A histidine, set among helices rich in glutamate and lysine, marks the site where this nanobody meets the bacterial transcriptional regulator MntR.

Target sequence: MGECVSSNESMEMYLETIYLLEKSNGHAHSVDIGKELGVTKASVTKATKHLKEDGYIIKEPYGSINLTKKGRELSKSIYKKHKIITLYLEHTLKVTTKVAEENACRLEHVLTDELFDAICRYLNSNNIKTSF

Starting nanobody: QVQLVESGGGLVQPGGSLRLSCAASRSISLFRETGWYRQAPGKERESVASHYLTVGTRYADSVKGRFTISRDNAKNTVYLQMNSLKPEDTAVYYCTTRDLFGRRESWGQGTQVTVSS

Predicted starting complex, target first:
Amino acid sequence: MGECVSSNESMEMYLETIYLLEKSNGHAHSVDIGKELGVTKASVTKATKHLKEDGYIIKEPYGSINLTKKGRELSKSIYKKHKIITLYLEHTLKVTTKVAEENACRLEHVLTDELFDAICRYLNSNNIKTSF
Amino acid sequence: QVQLVESGGGLVQPGGSLRLSCAASRSISLFRETGWYRQAPGKERESVASHYLTVGTRYADSVKGRFTISRDNAKNTVYLQMNSLKPEDTAVYYCTTRDLFGRRESWGQGTQVTVSS
């Protein structure tokens, strides 16, 4: 399975999706989250209930969803890891960007902080631009 | 499922230019990948240019400096500007997308580009 993540219902996938919708449209709606993730309305409702309970999102009137400060910080971290791991795999292993990006999606959820920090140091020491 | 329709192919002389278009049936702004692949007769399909949401654009070495990928999100359209065309660019060009988490991949039917004098 070459999927970006192991499950569409992963909470980190929902947070990243909400973050990207906020950046694009100013807010996220449940129907758009479901469309982007390819999941049912029931799955979105269940996931956003848990995210709200854990303090990552707030639910607004008319189905609008926004990240809390805590939620946005985590979502940015997830997105940054995706980019950094992709660049690392491209540079060090010379695989295609498609292969690197697909595997980075999977790796970003399982790397320890120590290994991620080492990857960042490697990229910096090789003058590979990691900022957006 | 996203429907993709390519256009803009044709016959052009070496050194010429073409602009390919790919109209998508839905918004492309959050797609993980939007891009162009090509397949010459008897060859495997190869990546030409793609936009990746997290890392930006990537080009095959053989087209860098000559081809430019761009998007018009308002029109749900992906473009490939091809300049300084060479006979080895002759191929069927395919538009492709992958959704936000890479689970669903879509391809257009292809548009022929022929570079010949």

Every structure and every effect on binding described here is a computational judgment, not a measurement.

The histidine is MntR's H82, initially contacted by nanobody residues R32 in CDR1 and T54 in CDR2. CDR3 covers a hydrophobic patch that includes target M13, L20 and L37. Each variant makes substitutions in the parent, the best nanobody so far.

It seems that R58L with F101Y, placed in the parent, is unfavorable to predicted binding. In CDR2, R58 forms a salt bridge with target E90 and rests on T97, while F101 in CDR3 lies against target C4, M13 and L37. Leucine cannot keep the bridge, and tyrosine brings a hydroxyl to a greasy patch. Either could hurt, but the variant has no reliable pose to inspect.

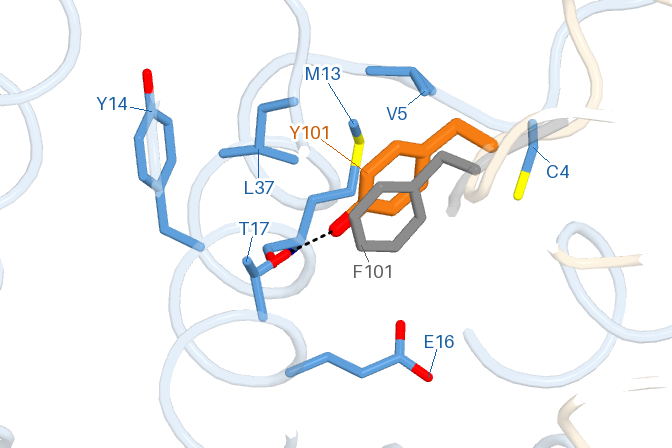
F101Y, with the old side chain gray, the new one orange and target residues, including C4, M13 and L37, blue. Throughout, dashed lines are the polar contacts of just the one model drawn; some don't hold up in repeat predictions, and the text doesn't count them.

Predicted outcome of V55P with L100R: the pair destabilizes the complex. V55 in CDR2 sits against target K83, T86 and L87, and L100 in CDR3 against target T17 and L20. Proline may distort its loop, and arginine adds length and charge. The variant cannot be placed with confidence, so neither substitution can be singled out.

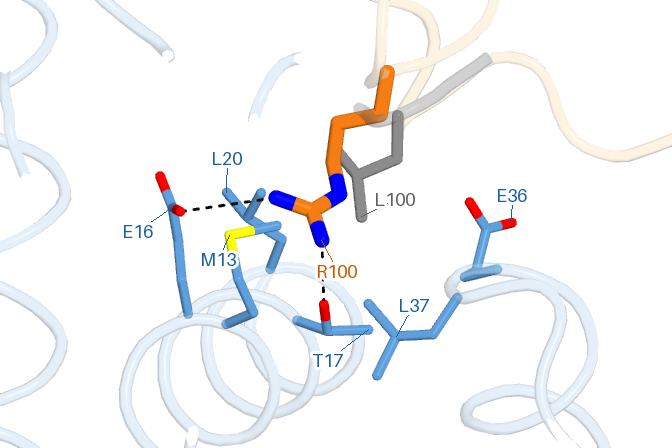
L100R beside target E16, T17, L20 and E36.

Here's the takeaway for R103M: modelled binding holds steady. This CDR3 arginine only grazes target N8, L37 and G38, and methionine only grazes target M1. There is apparently little to lose or gain, and the parent stays.

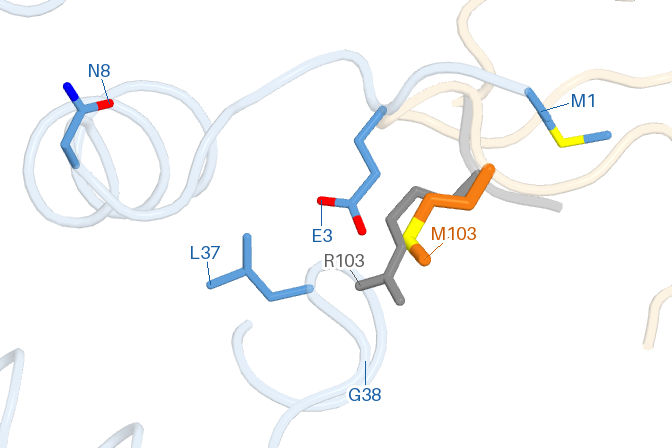
R103M near target M1, N8, L37 and G38.

Computed annotation for F31M with R104N: affinity-neutral. Neither side chain at CDR1 position 31 keeps a steady hold on MntR, and in CDR3 asparagine gives up only R104's faint touch on target K35 and G38. Such marginal contacts probably explain the tolerance. Neither substitution is kept.

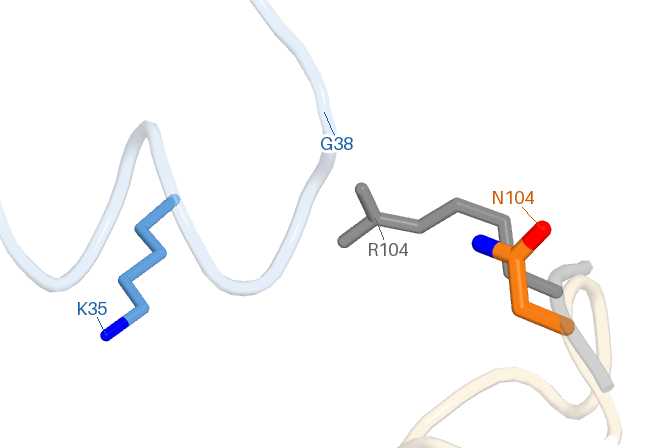
R104N near target K35 and G38.

Y52H with T54S appears unfavorable to binding in the prediction. In CDR2, Y52 spreads over target T97, K98 and E101, while T54 meets target Y79 and H82. Both replacements are smaller and may cover these helices less well, although no dependable arrangement emerges to confirm it.

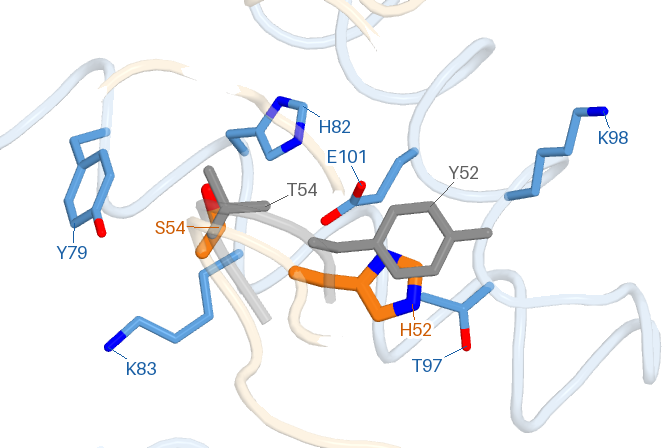
Y52H and T54S with target Y79, H82, T97, K98 and E101.

The modelled outcome of Y52Q with V55H is a less stable complex. Glutamine removes the ring that lies on target T97, K98 and E101, and histidine puts a larger, polar group where valine meets target K83, T86 and L87. Poorer packing is plausible at either spot, but the new geometry is uncertain. The starting design remains the parent.

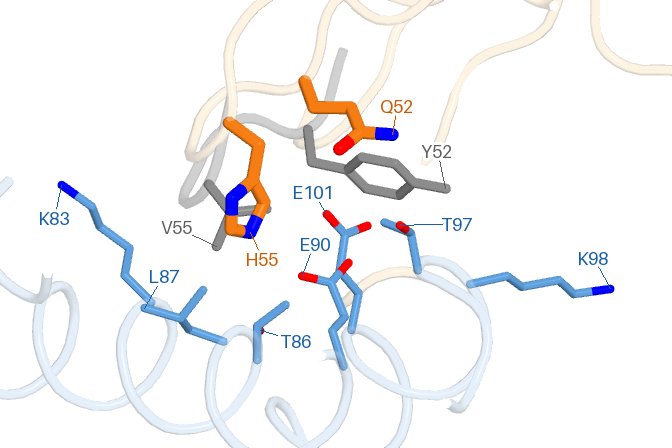
Y52Q and V55H with target K83, T86, L87, T97 and K98.

The takeaway for L30I with G102I is that predicted binding improves. In CDR1, I30 keeps leucine's contacts with target L20, L21 and E36. In CDR3, I102 reaches target E102, where glycine had no lasting contact. Elsewhere, binder S29 gains a hydrogen bond to target S24, binder R103 gains one to the backbone of target E36, and binder L53 settles on target L20. The loops may be seating more snugly, and both substitutions enter the parent.

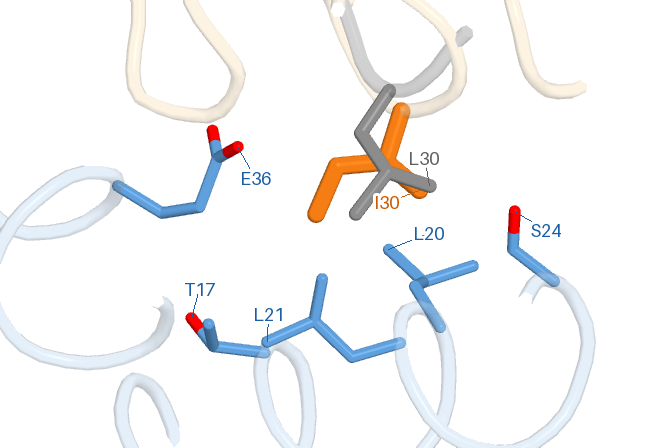
L30I against target L20, L21, S24 and E36.

F101R is annotated as affinity-neutral in the prediction. Phenylalanine covers target C4, M13 and L37, whereas arginine keeps the L37 contact and hydrogen-bonds to the target backbone at L37 and G38. Meanwhile, binder R103 loses its bonds to the backbone of target E36 and L37 and approaches the like-charged target R106. Gains and losses seem to cancel, and the parent keeps F101.

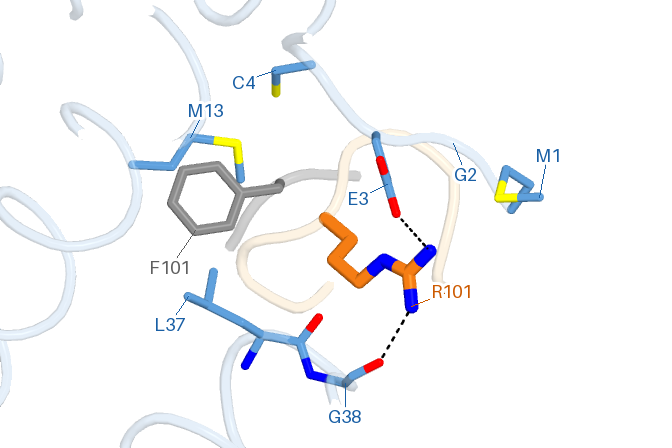
F101R among target C4, M13, L37 and G38.

It seems that Y52M with E105D is strongly unfavorable to modelled binding. Methionine replaces the ring beside target T97 and K98, while aspartate shortens the CDR3 side chain that forms a salt bridge with that same lysine. Disturbing two partners of target K98 may be especially costly, though the variant finds no convincing placement.

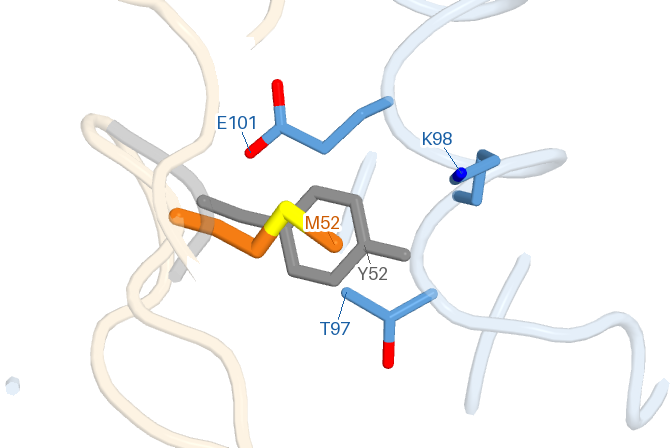
Y52M beside target T97, K98 and E101.

Predicted outcome of T54Y with F101S: the pair stabilizes the complex. Y54 retains threonine's packing on target Y79, H82 and K83, trades a hydrogen bond to target E101 for bonds to E16 and H82, and also leans on E16. It appears to take over from binder R32, which loses its contacts with those two residues. S101 largely vacates the hydrophobic patch, just brushing target E36 and L37. Binder R98 gains a salt bridge to target E101, and binder R104 bonds to the backbone of target K35. Both substitutions are carried forward, their separate shares unknown.

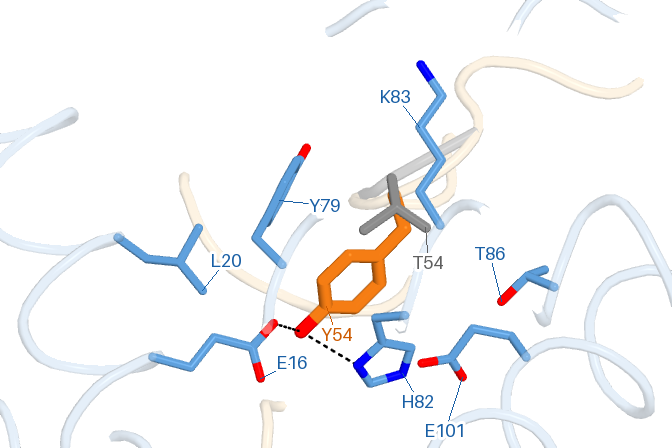
T54Y among target E16, Y79, H82 and K83.

Here's the takeaway for L53S with S101N: computed binding deteriorates. In CDR2, S53 preserves the backbone hydrogen bond to target Y79 but loses leucine's contact with target L20. N101 does more than serine, resting on target M13 and L37 and bonding to T17 and the E36 backbone. The lost hydrophobic contact may outweigh these additions, since new hydrogen bonds must first displace water.

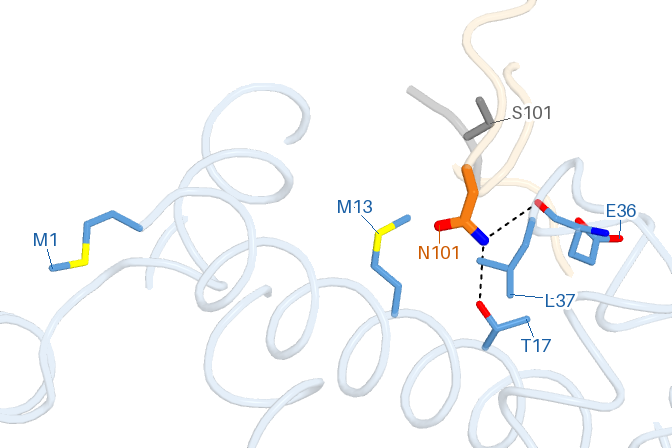
S101N near target M13, T17, E36 and L37.

Predicted annotation for R32H: affinity-reducing. Arginine forms a salt bridge with target E101 and also lies against C105. Histidine still touches and hydrogen-bonds to target E101 but no longer reaches C105. Binder R98 also loses its bridge to that glutamate, and binder I102 its contact with the cysteine. This lone substitution suggests that length and positive charge matter here.

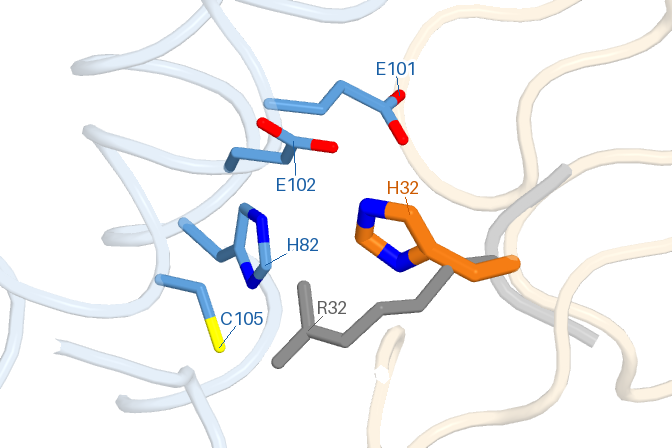
R32H beside target H82, E101 and C105.

Placing Y54T and I102G in the parent looks unfavorable to predicted binding. Both restore starting residues. Threonine keeps the packing on target Y79, H82 and K83 but forfeits the hydrogen bonds to E16 and H82, and glycine gives up isoleucine's contact with target C105. At least one of the larger side chains appears to earn its place.

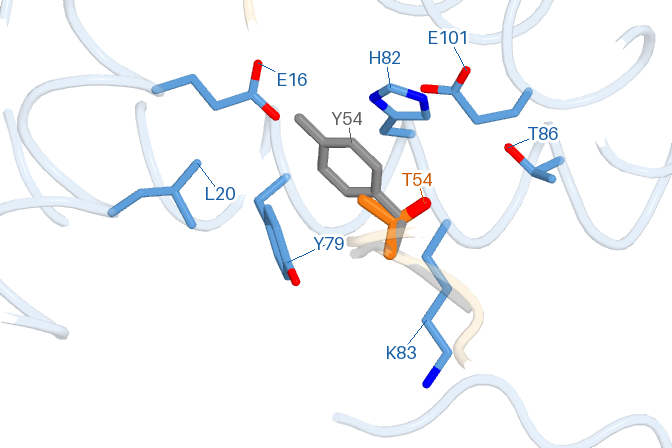
Y54T among target E16, Y79, H82 and K83.

The computed outcome of R58K with S101V is a destabilized complex. Lysine keeps the salt bridge to target E90 and the contact with T97, and valine sits more firmly on target L37 than serine does. These local contacts do not explain the decline. It may reflect losses elsewhere, as binder Y54, V55 and L100 part from target K83, L87 and E36, respectively.

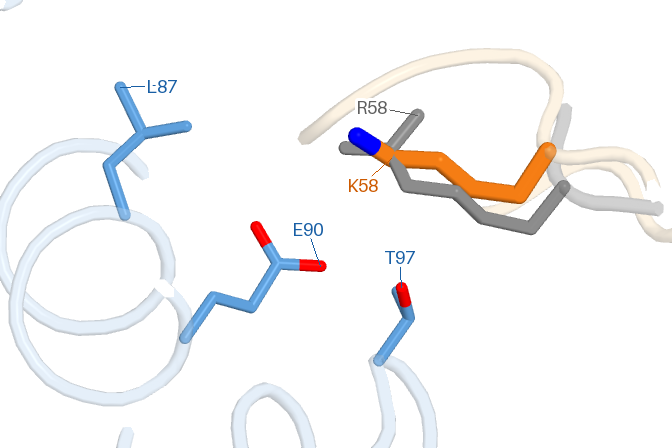
R58K with target L87, E90 and T97.

For E33D with L53Y, the takeaway is that predicted binding deteriorates sharply. E33 in CDR1 hardly reaches target K98, whereas L53 fits against target L20 and bonds through its backbone to Y79. Tyrosine may be too bulky there, but the variant has no trustworthy pose, and the aspartate could also contribute.

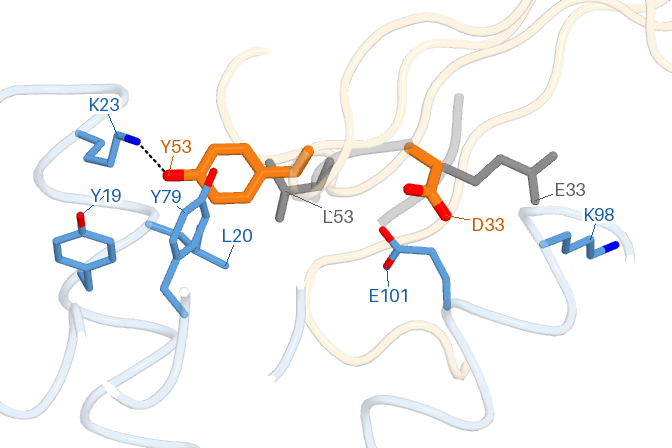
E33D and L53Y with target L20, Y79 and K98.

Modelled annotation for Y52H with L100Y: strongly affinity-reducing. H52 keeps tyrosine's contact with target T97 but loses K98. Y100 stays on target L20, exchanges T17 and E36 for M13, and hydrogen-bonds to E16, while binder I102 slips off target C105. The new bond apparently cannot offset the losses, and the parent is unchanged.

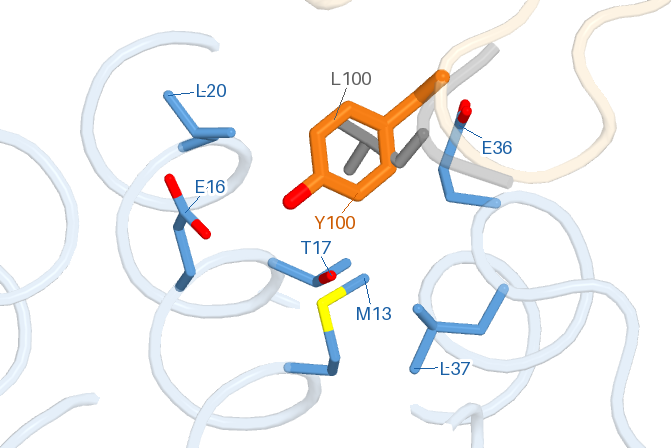
L100Y among target M13, E16, T17, L20 and E36.

It seems that L100R, placed alone in the parent, is favorable to predicted binding. Arginine gives up leucine's contact with target T17 but still lies along L20 and E36, adding a salt bridge to E16 and a backbone-to-backbone hydrogen bond with E36. Binder Y52 also regains target E101 and bonds to the backbone of target K98. Arginine's hydrocarbon stem probably stands in for leucine while its tip reaches the acid. The substitution is kept. Its earlier setback may have come from V55P or from the different parent.

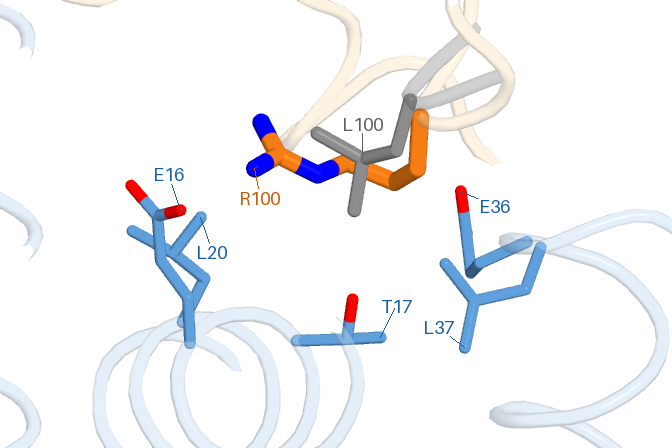
L100R with target E16, L20, E36 and L37.

This variant is the best overall, carrying L30I, T54Y, L100R, F101S and G102I. It is predicted to bind far better than the starting nanobody, with moderate confidence in the modelled interface.

Final nanobody: QVQLVESGGGLVQPGGSLRLSCAASRSISIFRETGWYRQAPGKERESVASHYLYVGTRYADSVKGRFTISRDNAKNTVYLQMNSLKPEDTAVYYCTTRDRSIRRESWGQGTQVTVSS

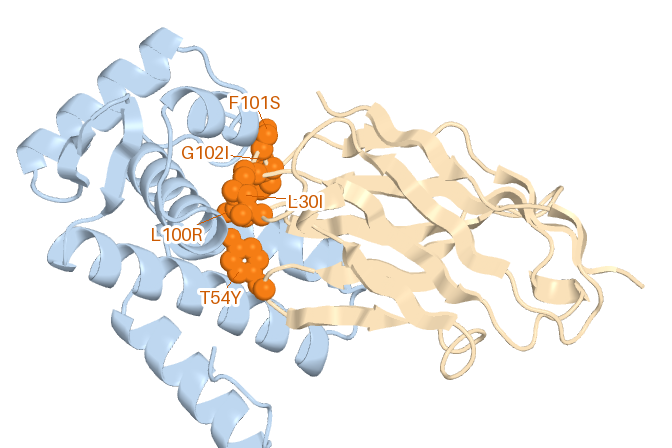
The final complex, with MntR pale blue, the nanobody pale orange and side chains that differ from the start as orange spheres.

The predictions favor a binder that combines close packing on MntR's helices with positive charges directed at its glutamates. Binder R32 and R98 pair with target E101, binder R58 with target E90, and binder R100 with target E16, while binder E105 answers target K98. Single substitutions support arginine most directly at positions 32 and 100.

For packing, the favored CDR2 has tyrosine at 52 over target T97 and K98, tyrosine at 54 bonding to target E16 and H82, and aliphatic residues at 53 and 55. Isoleucines suit binder positions 30 and 102, although all of this packing evidence comes from paired substitutions. Binder position 101 does not need a large hydrophobic group, and 31, 103 and 104 tolerate the replacements tried.

The predictions argue against replacing Y52, since every variant that does so fares worse. They also discourage shortening R32 and, less directly, changing L53, V55, R58 or E105.